# Nanobody variants against a bacterial DUF5615 domain-containing protein

Target sequence: MPIKFLADEDFPKPLVTKIRDFGFSVKTIQQKNLQGSSDKTVANLALKEKRIILTFDKDFLKNQTEKLQAVIFNFPKTPTSEIIPLMENFLTALIKVKFKKGKVLKFSKNGLEEI

Starting nanobody (VHH) sequence: EVQLVESGGGVVQPGGSLRLSCAASGFTFSDYHSHWVRQAPGKGPEWVSSILKKGNIKVYADSVKGRFTISRDNSKNTLYLQMNSLRPEDTALYYCARTFEAQAPTSDSVGEFDYSSQGTLVTVSS

The site on this DUF5615 protein takes in its N-terminus (M1 to I3), the stretch from R20 to S25, the strand residue I52, and a helix and following loop from E88 to F99.

All structures and outcomes here are computed rather than measured, so every statement about binding is a prediction drawn from a modeled interface. Residues are numbered sequentially along each chain, without an antibody numbering scheme.

## 1. What does K53D+Q103Y+A104Y+S109Y do to the starting design?

It gives a poorer predicted binder, and the starting design stays. Originally, binder K53 rests against target G23, while binder Q103 and A104 hydrogen-bond to the backbone of target M1. The variant cannot be placed reliably on the target, so its contacts are unknown and no single substitution can be blamed.

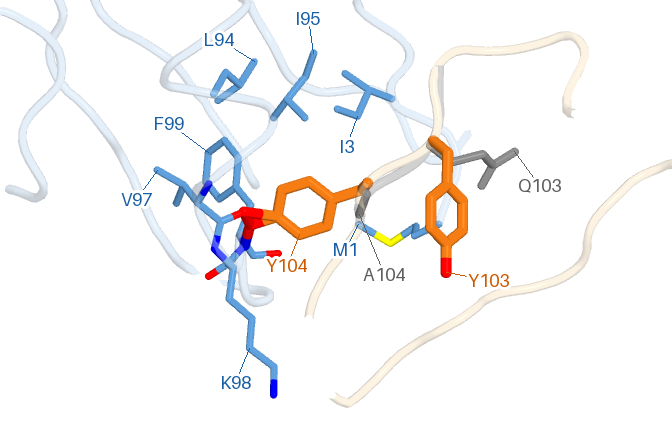
A104Y and Q103Y near target M1, I3, I95 and F99, with old side chains gray, new ones orange and target residues blue. Throughout, dashed lines are the polar contacts of just the one model drawn; some don't hold up in repeat predictions, and the text doesn't count them.

## 2. How does L52H+A104V fare?

This variant is also a poorer predicted binder than the start and is dropped. Binder L52 normally lies against target F24, and a polar histidine may suit that ring less well. With a second substitution present and no dependable model of the complex, this remains a guess.

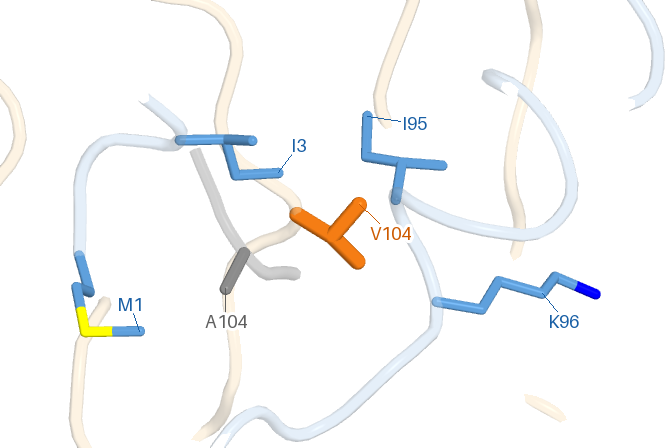
A104V near target M1, I3, I95 and K96, with the variant laid onto the earlier design's pose.

## 3. What about A104Y alone?

The result is a better predicted binder and becomes the best design so far. Alanine offers only a backbone hydrogen bond to target M1. Tyrosine keeps that bond and sets its ring against target M1, I3 and F99, probably covering hydrophobic surface that a methyl group cannot reach. Variant 1's setback therefore seems to involve its other substitutions.

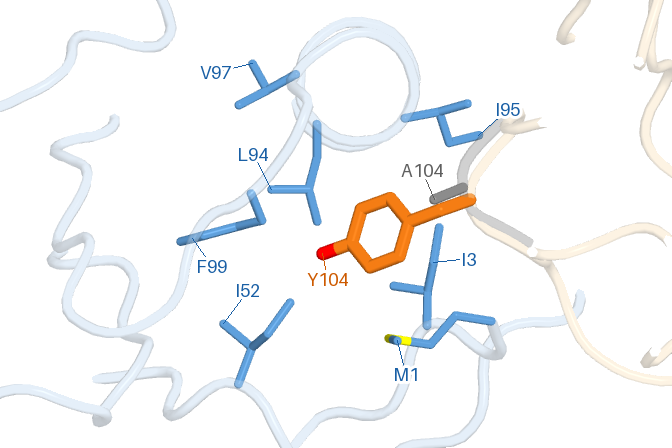
A104Y among target M1, I3, I52, L94, I95 and F99.

## 4. What follows from H33Y?

A far poorer predicted binder follows, so H33 stays. This binder histidine sits against target G23 and hydrogen-bonds to its backbone. The longer tyrosine may not fit so close to the main chain, though the variant's placement is too uncertain to show this.

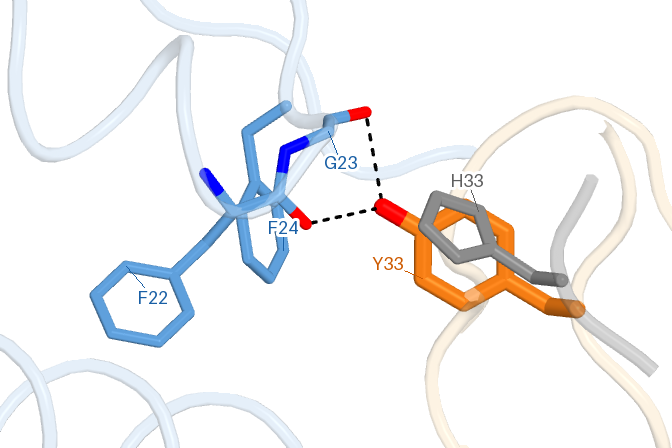
H33Y beside target F22, G23 and F24.

## 5. How does Q103V+Y104W compare?

It is a far better predicted binder, and both substitutions carry forward. Binder W104 keeps tyrosine's contacts and also reaches target I52, L94 and I95, suggesting that the larger ring fills this hydrophobic pocket more completely. Binder V103 still touches target P2 but cannot make glutamine's hydrogen bond to M1. Binder E112 likewise loses its bond to M1, while gaining contact with P2. This variant alone cannot divide the credit.

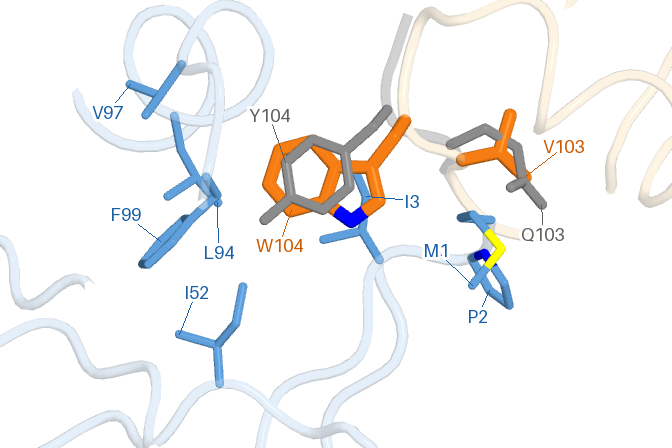
Y104W and Q103V with target M1, P2, I3, I52, L94 and F99.

## 6. What happens with K54G+A102V?

The pair makes a far poorer predicted binder and is not kept. Glycine gives up binder K54's salt bridge to target D21 and its contact with F22. Binder V102 adds hydrophobic contact with target I3 and I95, yet loses alanine's backbone hydrogen bond to G23, and binder H33 loses its bond to G23 too. Valine may be wedging the backbones apart, but either substitution could contribute.

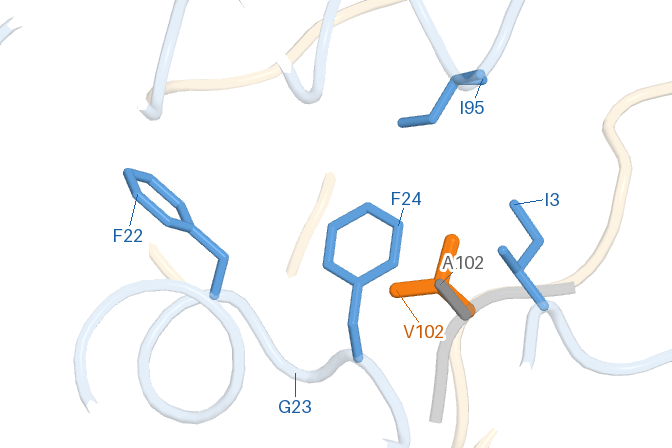
A102V near target I3, F22, G23, F24 and I95.

## 7. What is the effect of W104Y?

Returning to tyrosine yields a far poorer predicted binder, so W104 stays. The smaller ring no longer meets target I52, L94 or I95, and binder K54's salt bridge to target D21 also disappears. Since V103 is unchanged, this comparison points to tryptophan as the source of the gain in variant 5.

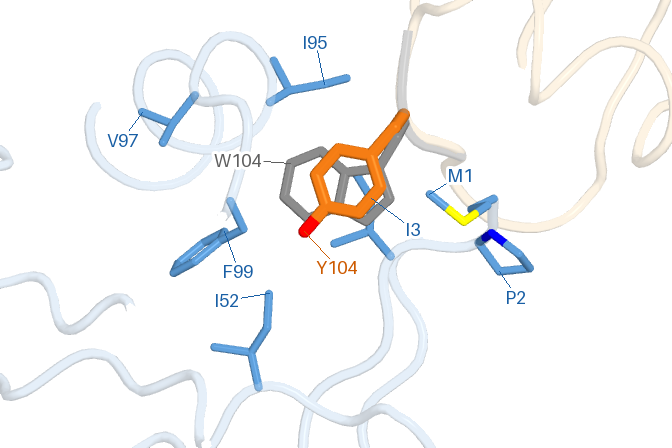
W104Y among target M1, I3, I52, I95 and F99.

## 8. Where does F100Y+A102I stand?

It is a far poorer predicted binder than the best design so far and is set aside. Binder F100 only grazes target G23, and Y100 makes no lasting contact. Binder I102 still meets target F24, but both it and binder H33 lose the hydrogen bonds to target G23. The echo of variant 6 suggests crowding at 102, though that substitution is again not isolated.

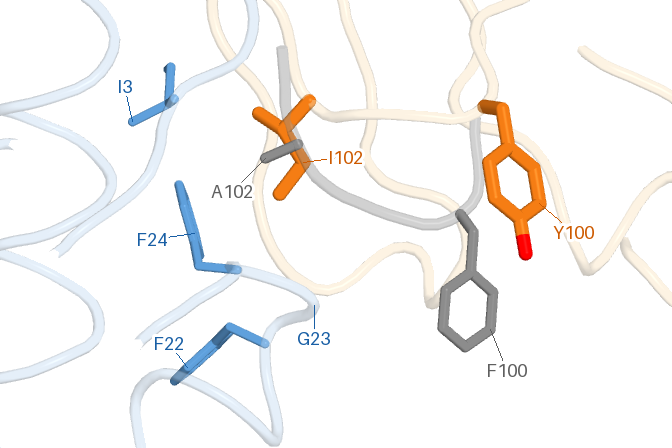
A102I and F100Y beside target I3, F22, G23 and F24.

## 9. How does W104F do?

Phenylalanine makes a far poorer predicted binder, and tryptophan remains. Binder F104 holds the backbone bond to target M1 and touches I3, I52 and F99, but its ring misses M1, L94 and I95. The salt bridge from binder K54 to target D21 is also lost. An aromatic ring alone seems insufficient to match tryptophan's size and shape.

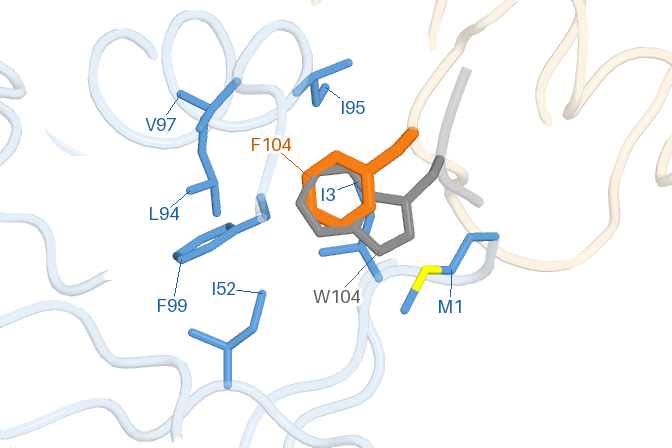
W104F with target M1, I3, I52, L94, I95 and F99.

## 10. What comes of K54G+V103Q+D108N+E112Y?

A better predicted binder emerges, and all four substitutions enter the best design so far. Binder Q103 regains its hydrogen bond to the backbone of target M1. Binder Y112 lies against target M1 and P2 as glutamate did, and its ring may suit these nonpolar residues better. Binder N108, like the aspartate before it, only brushes M1.

Binder G54 gives up the salt bridge to target D21, so that bridge appears dispensable in this combination. The gain cannot be assigned to any one change.

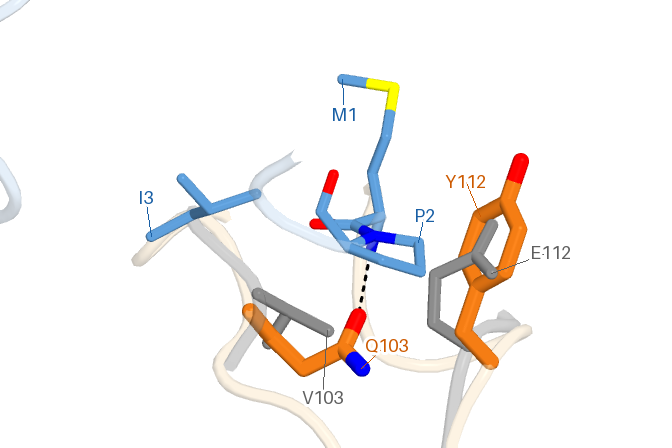
V103Q and E112Y next to target M1, P2 and I3.

## 11. What does K53L change?

It produces a far poorer predicted binder, so K53 is retained. The binder lysine touches target F22 and hydrogen-bonds to the backbone of D21. Leucine preserves the F22 contact but has no side-chain donor for the bond, a likely reason for the drop. Elsewhere, binder E101 loses its packing against target S25, and binder W104 its packing against target I95.

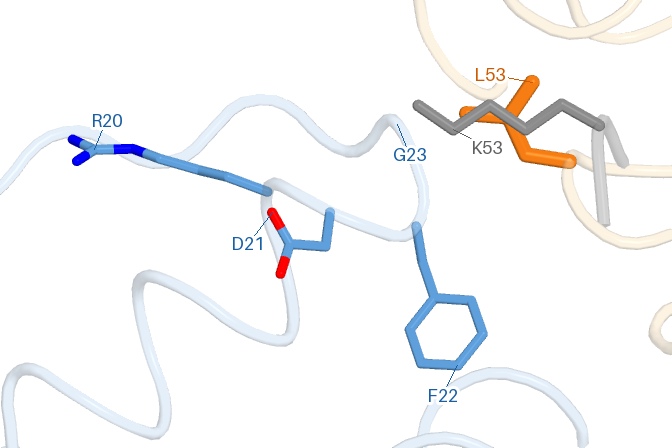
K53L beside target R20, D21, F22 and G23.

## 12. How does P105M+S109Y turn out?

This is a far poorer predicted binder, and neither change is kept. Binder P105 rests on target I95, whereas methionine finds no stable partner. Binder S109, which by now hydrogen-bonds to the backbone of target M1, becomes a tyrosine that hardly touches it. Removing proline may also loosen the loop that carries W104, but these effects cannot be separated.

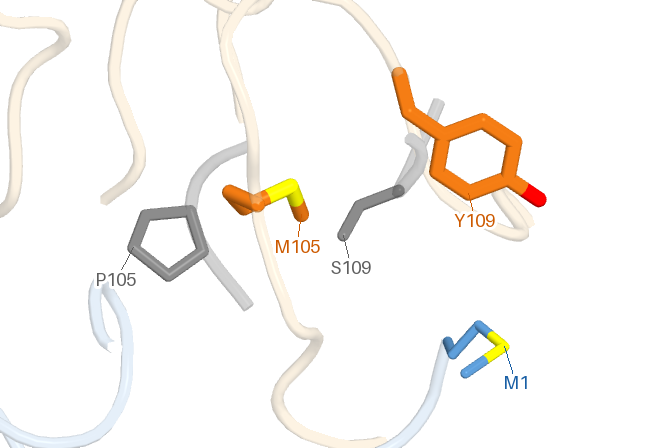
S109Y and P105M near target M1, with the old binder laid onto the new pose.

## 13. And K53R?

The variant is about as good a predicted binder as the best design so far, which keeps its lysine. Binder R53 retains the hydrogen bond to the backbone of target D21 and adds one to that of R20, but leaves F22. Set beside the leucine result, this suggests that the position needs a long, positively charged hydrogen-bond donor.

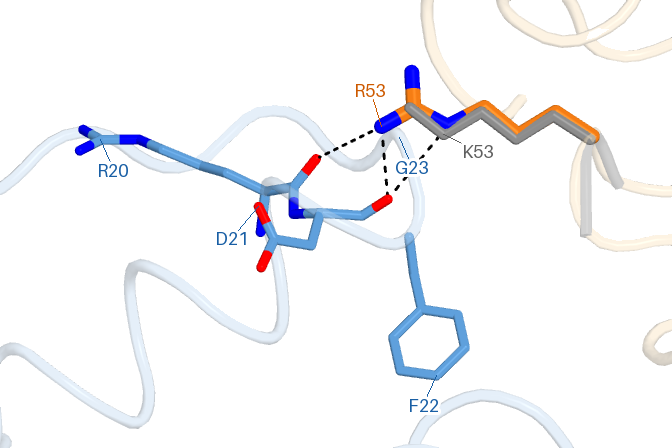
K53R beside target R20, D21, F22 and G23.

## 14. What results from N56Y+E101N+A102W+Y112F?

Together they give a far poorer predicted binder, and all are discarded. Beforehand, binder N56 hydrogen-bonds to target E88, binder E101 to target S25, and binder A102 to target I3 and G23, while binder Y112 covers target M1 and P2. No trustworthy pose shows what survives. Tryptophan's bulk at 102 is one plausible cause among several.

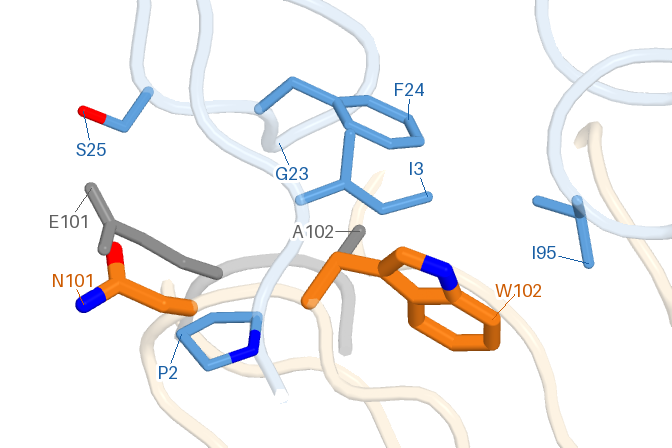
A102W and E101N near target I3, G23, F24, S25 and I95.

## 15. How does Q103V fare alone?

It is neither a clearly better nor a clearly poorer predicted binder, so Q103 stays. Valine lacks the hydrogen bond to target M1 but still lies against M1 and P2. That bond seems to add little overall, and variant 10's gain probably owes more to its other substitutions.

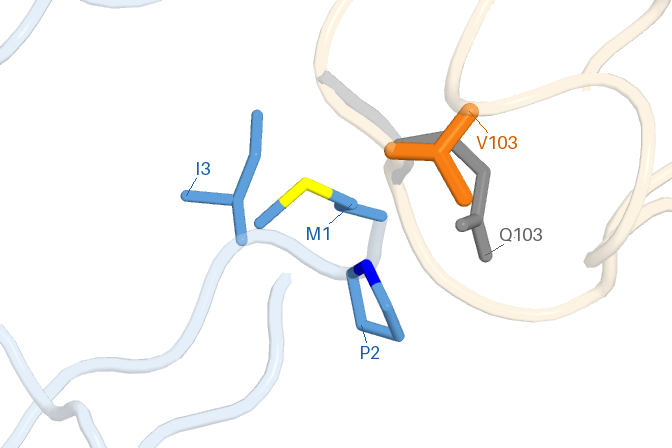
Q103V next to target M1, P2 and I3.

## 16. What does Y112I do?

Isoleucine leaves a far poorer predicted binder and is not adopted. Both glutamate and tyrosine at binder position 112 can reach target M1 and P2, so a shorter, beta-branched side chain may fall short or disturb the loop. The model settles on no reliable arrangement, so the contacts cannot confirm this.

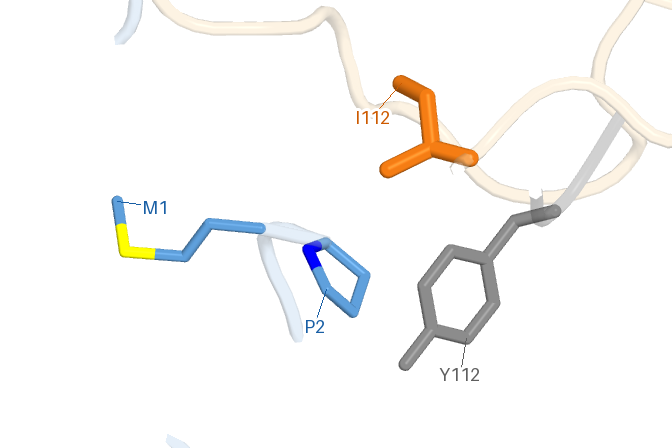
Y112I near target M1 and P2.

## 17. What is the outcome of E101K+A102V?

The variant is a far poorer predicted binder, leaving the best design so far unchanged. Lysine reverses the charge of binder E101, which hydrogen-bonds to target S25, and valine adds bulk where binder A102 approaches target G23 and F24. Either could be responsible, as the new complex is too uncertain to interpret.

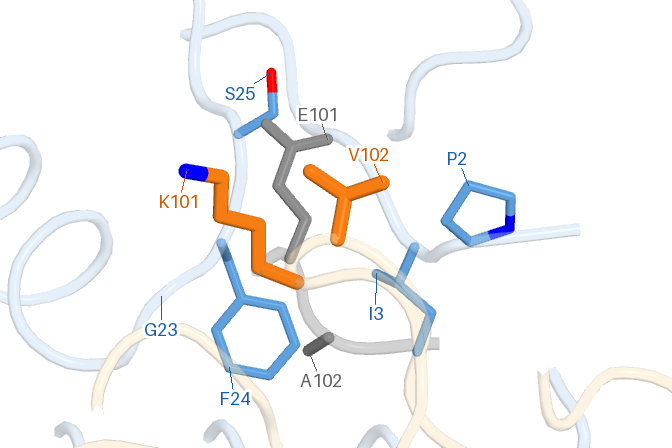
A102V and E101K with target P2, I3, G23, F24 and S25.

## 18. How does A102Y compare?

It makes a far poorer predicted binder, and alanine stays. Binder Y102 gains side-chain contact with target I3 and I95 but loses the backbone hydrogen bond to G23. Farther away, the bonds from binder K53 to target D21 and from binder N56 to target E88 vanish, and binder K65 comes near the like-charged target K96. This single substitution supports the inference that bulk at 102 shifts the wider interface.

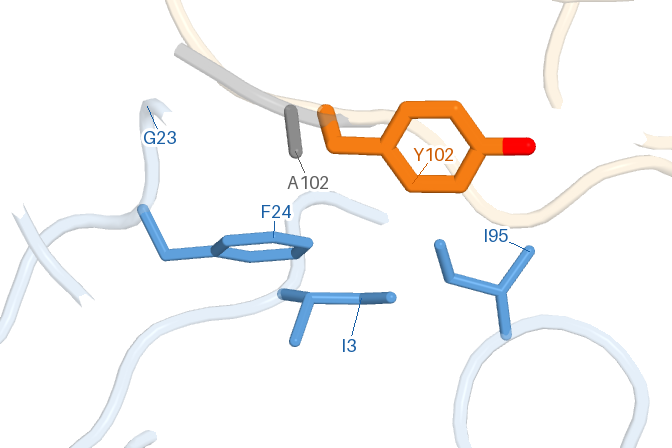
A102Y among target I3, G23, F24 and I95.

## Which design comes out best overall?

Variant 10 does. It differs from the start by K54G+A104W+D108N+E112Y and is a far better predicted binder, with a confidently modeled interface.

Its sequence: EVQLVESGGGVVQPGGSLRLSCAASGFTFSDYHSHWVRQAPGKGPEWVSSILKGGNIKVYADSVKGRFTISRDNSKNTLYLQMNSLRPEDTALYYCARTFEAQWPTSNSVGYFDYSSQGTLVTVSS

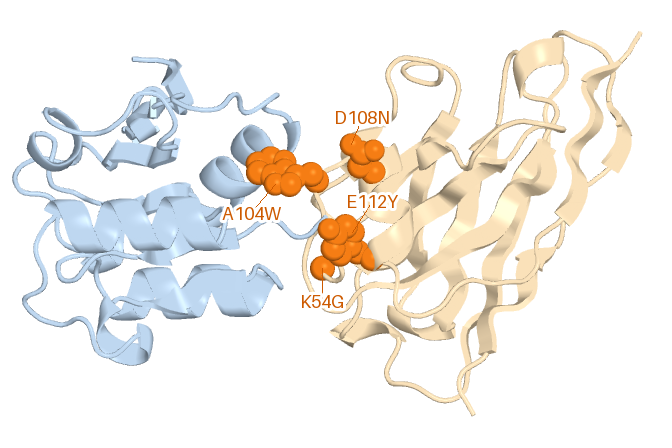
The whole final complex, with the target pale blue, the binder pale orange and side chains that differ from the start as orange spheres.

## What does this target want from a binder?

The predictions favor a large hydrophobic anchor next to a close backbone fit. Tryptophan at binder position 104 spans target M1, I3, I52, L94, I95 and F99, a pocket that tyrosine and phenylalanine cover only partly. Alanine at 102 appears small enough to allow backbone hydrogen bonds with both target I3 and G23, while binder H33 also bonds to G23.

Around that core, the models favor lysine or arginine at binder 53 for the backbone of target D21, and tyrosine at 112 against target M1 and P2. Position 103 accepts glutamine or valine. Binder L52, I57, V59 and P105 line the target helix, and binder N56, E101 and S109 add hydrogen bonds, though none of these is tested alone.

The changes to avoid, by these predictions, are a larger residue at binder 102, a smaller one at 104, tyrosine at 33, leucine at 53 and isoleucine at 112. Added hydrophobic contact seems to help only where it leaves the hydrogen bonds to the target's backbone around G23 intact.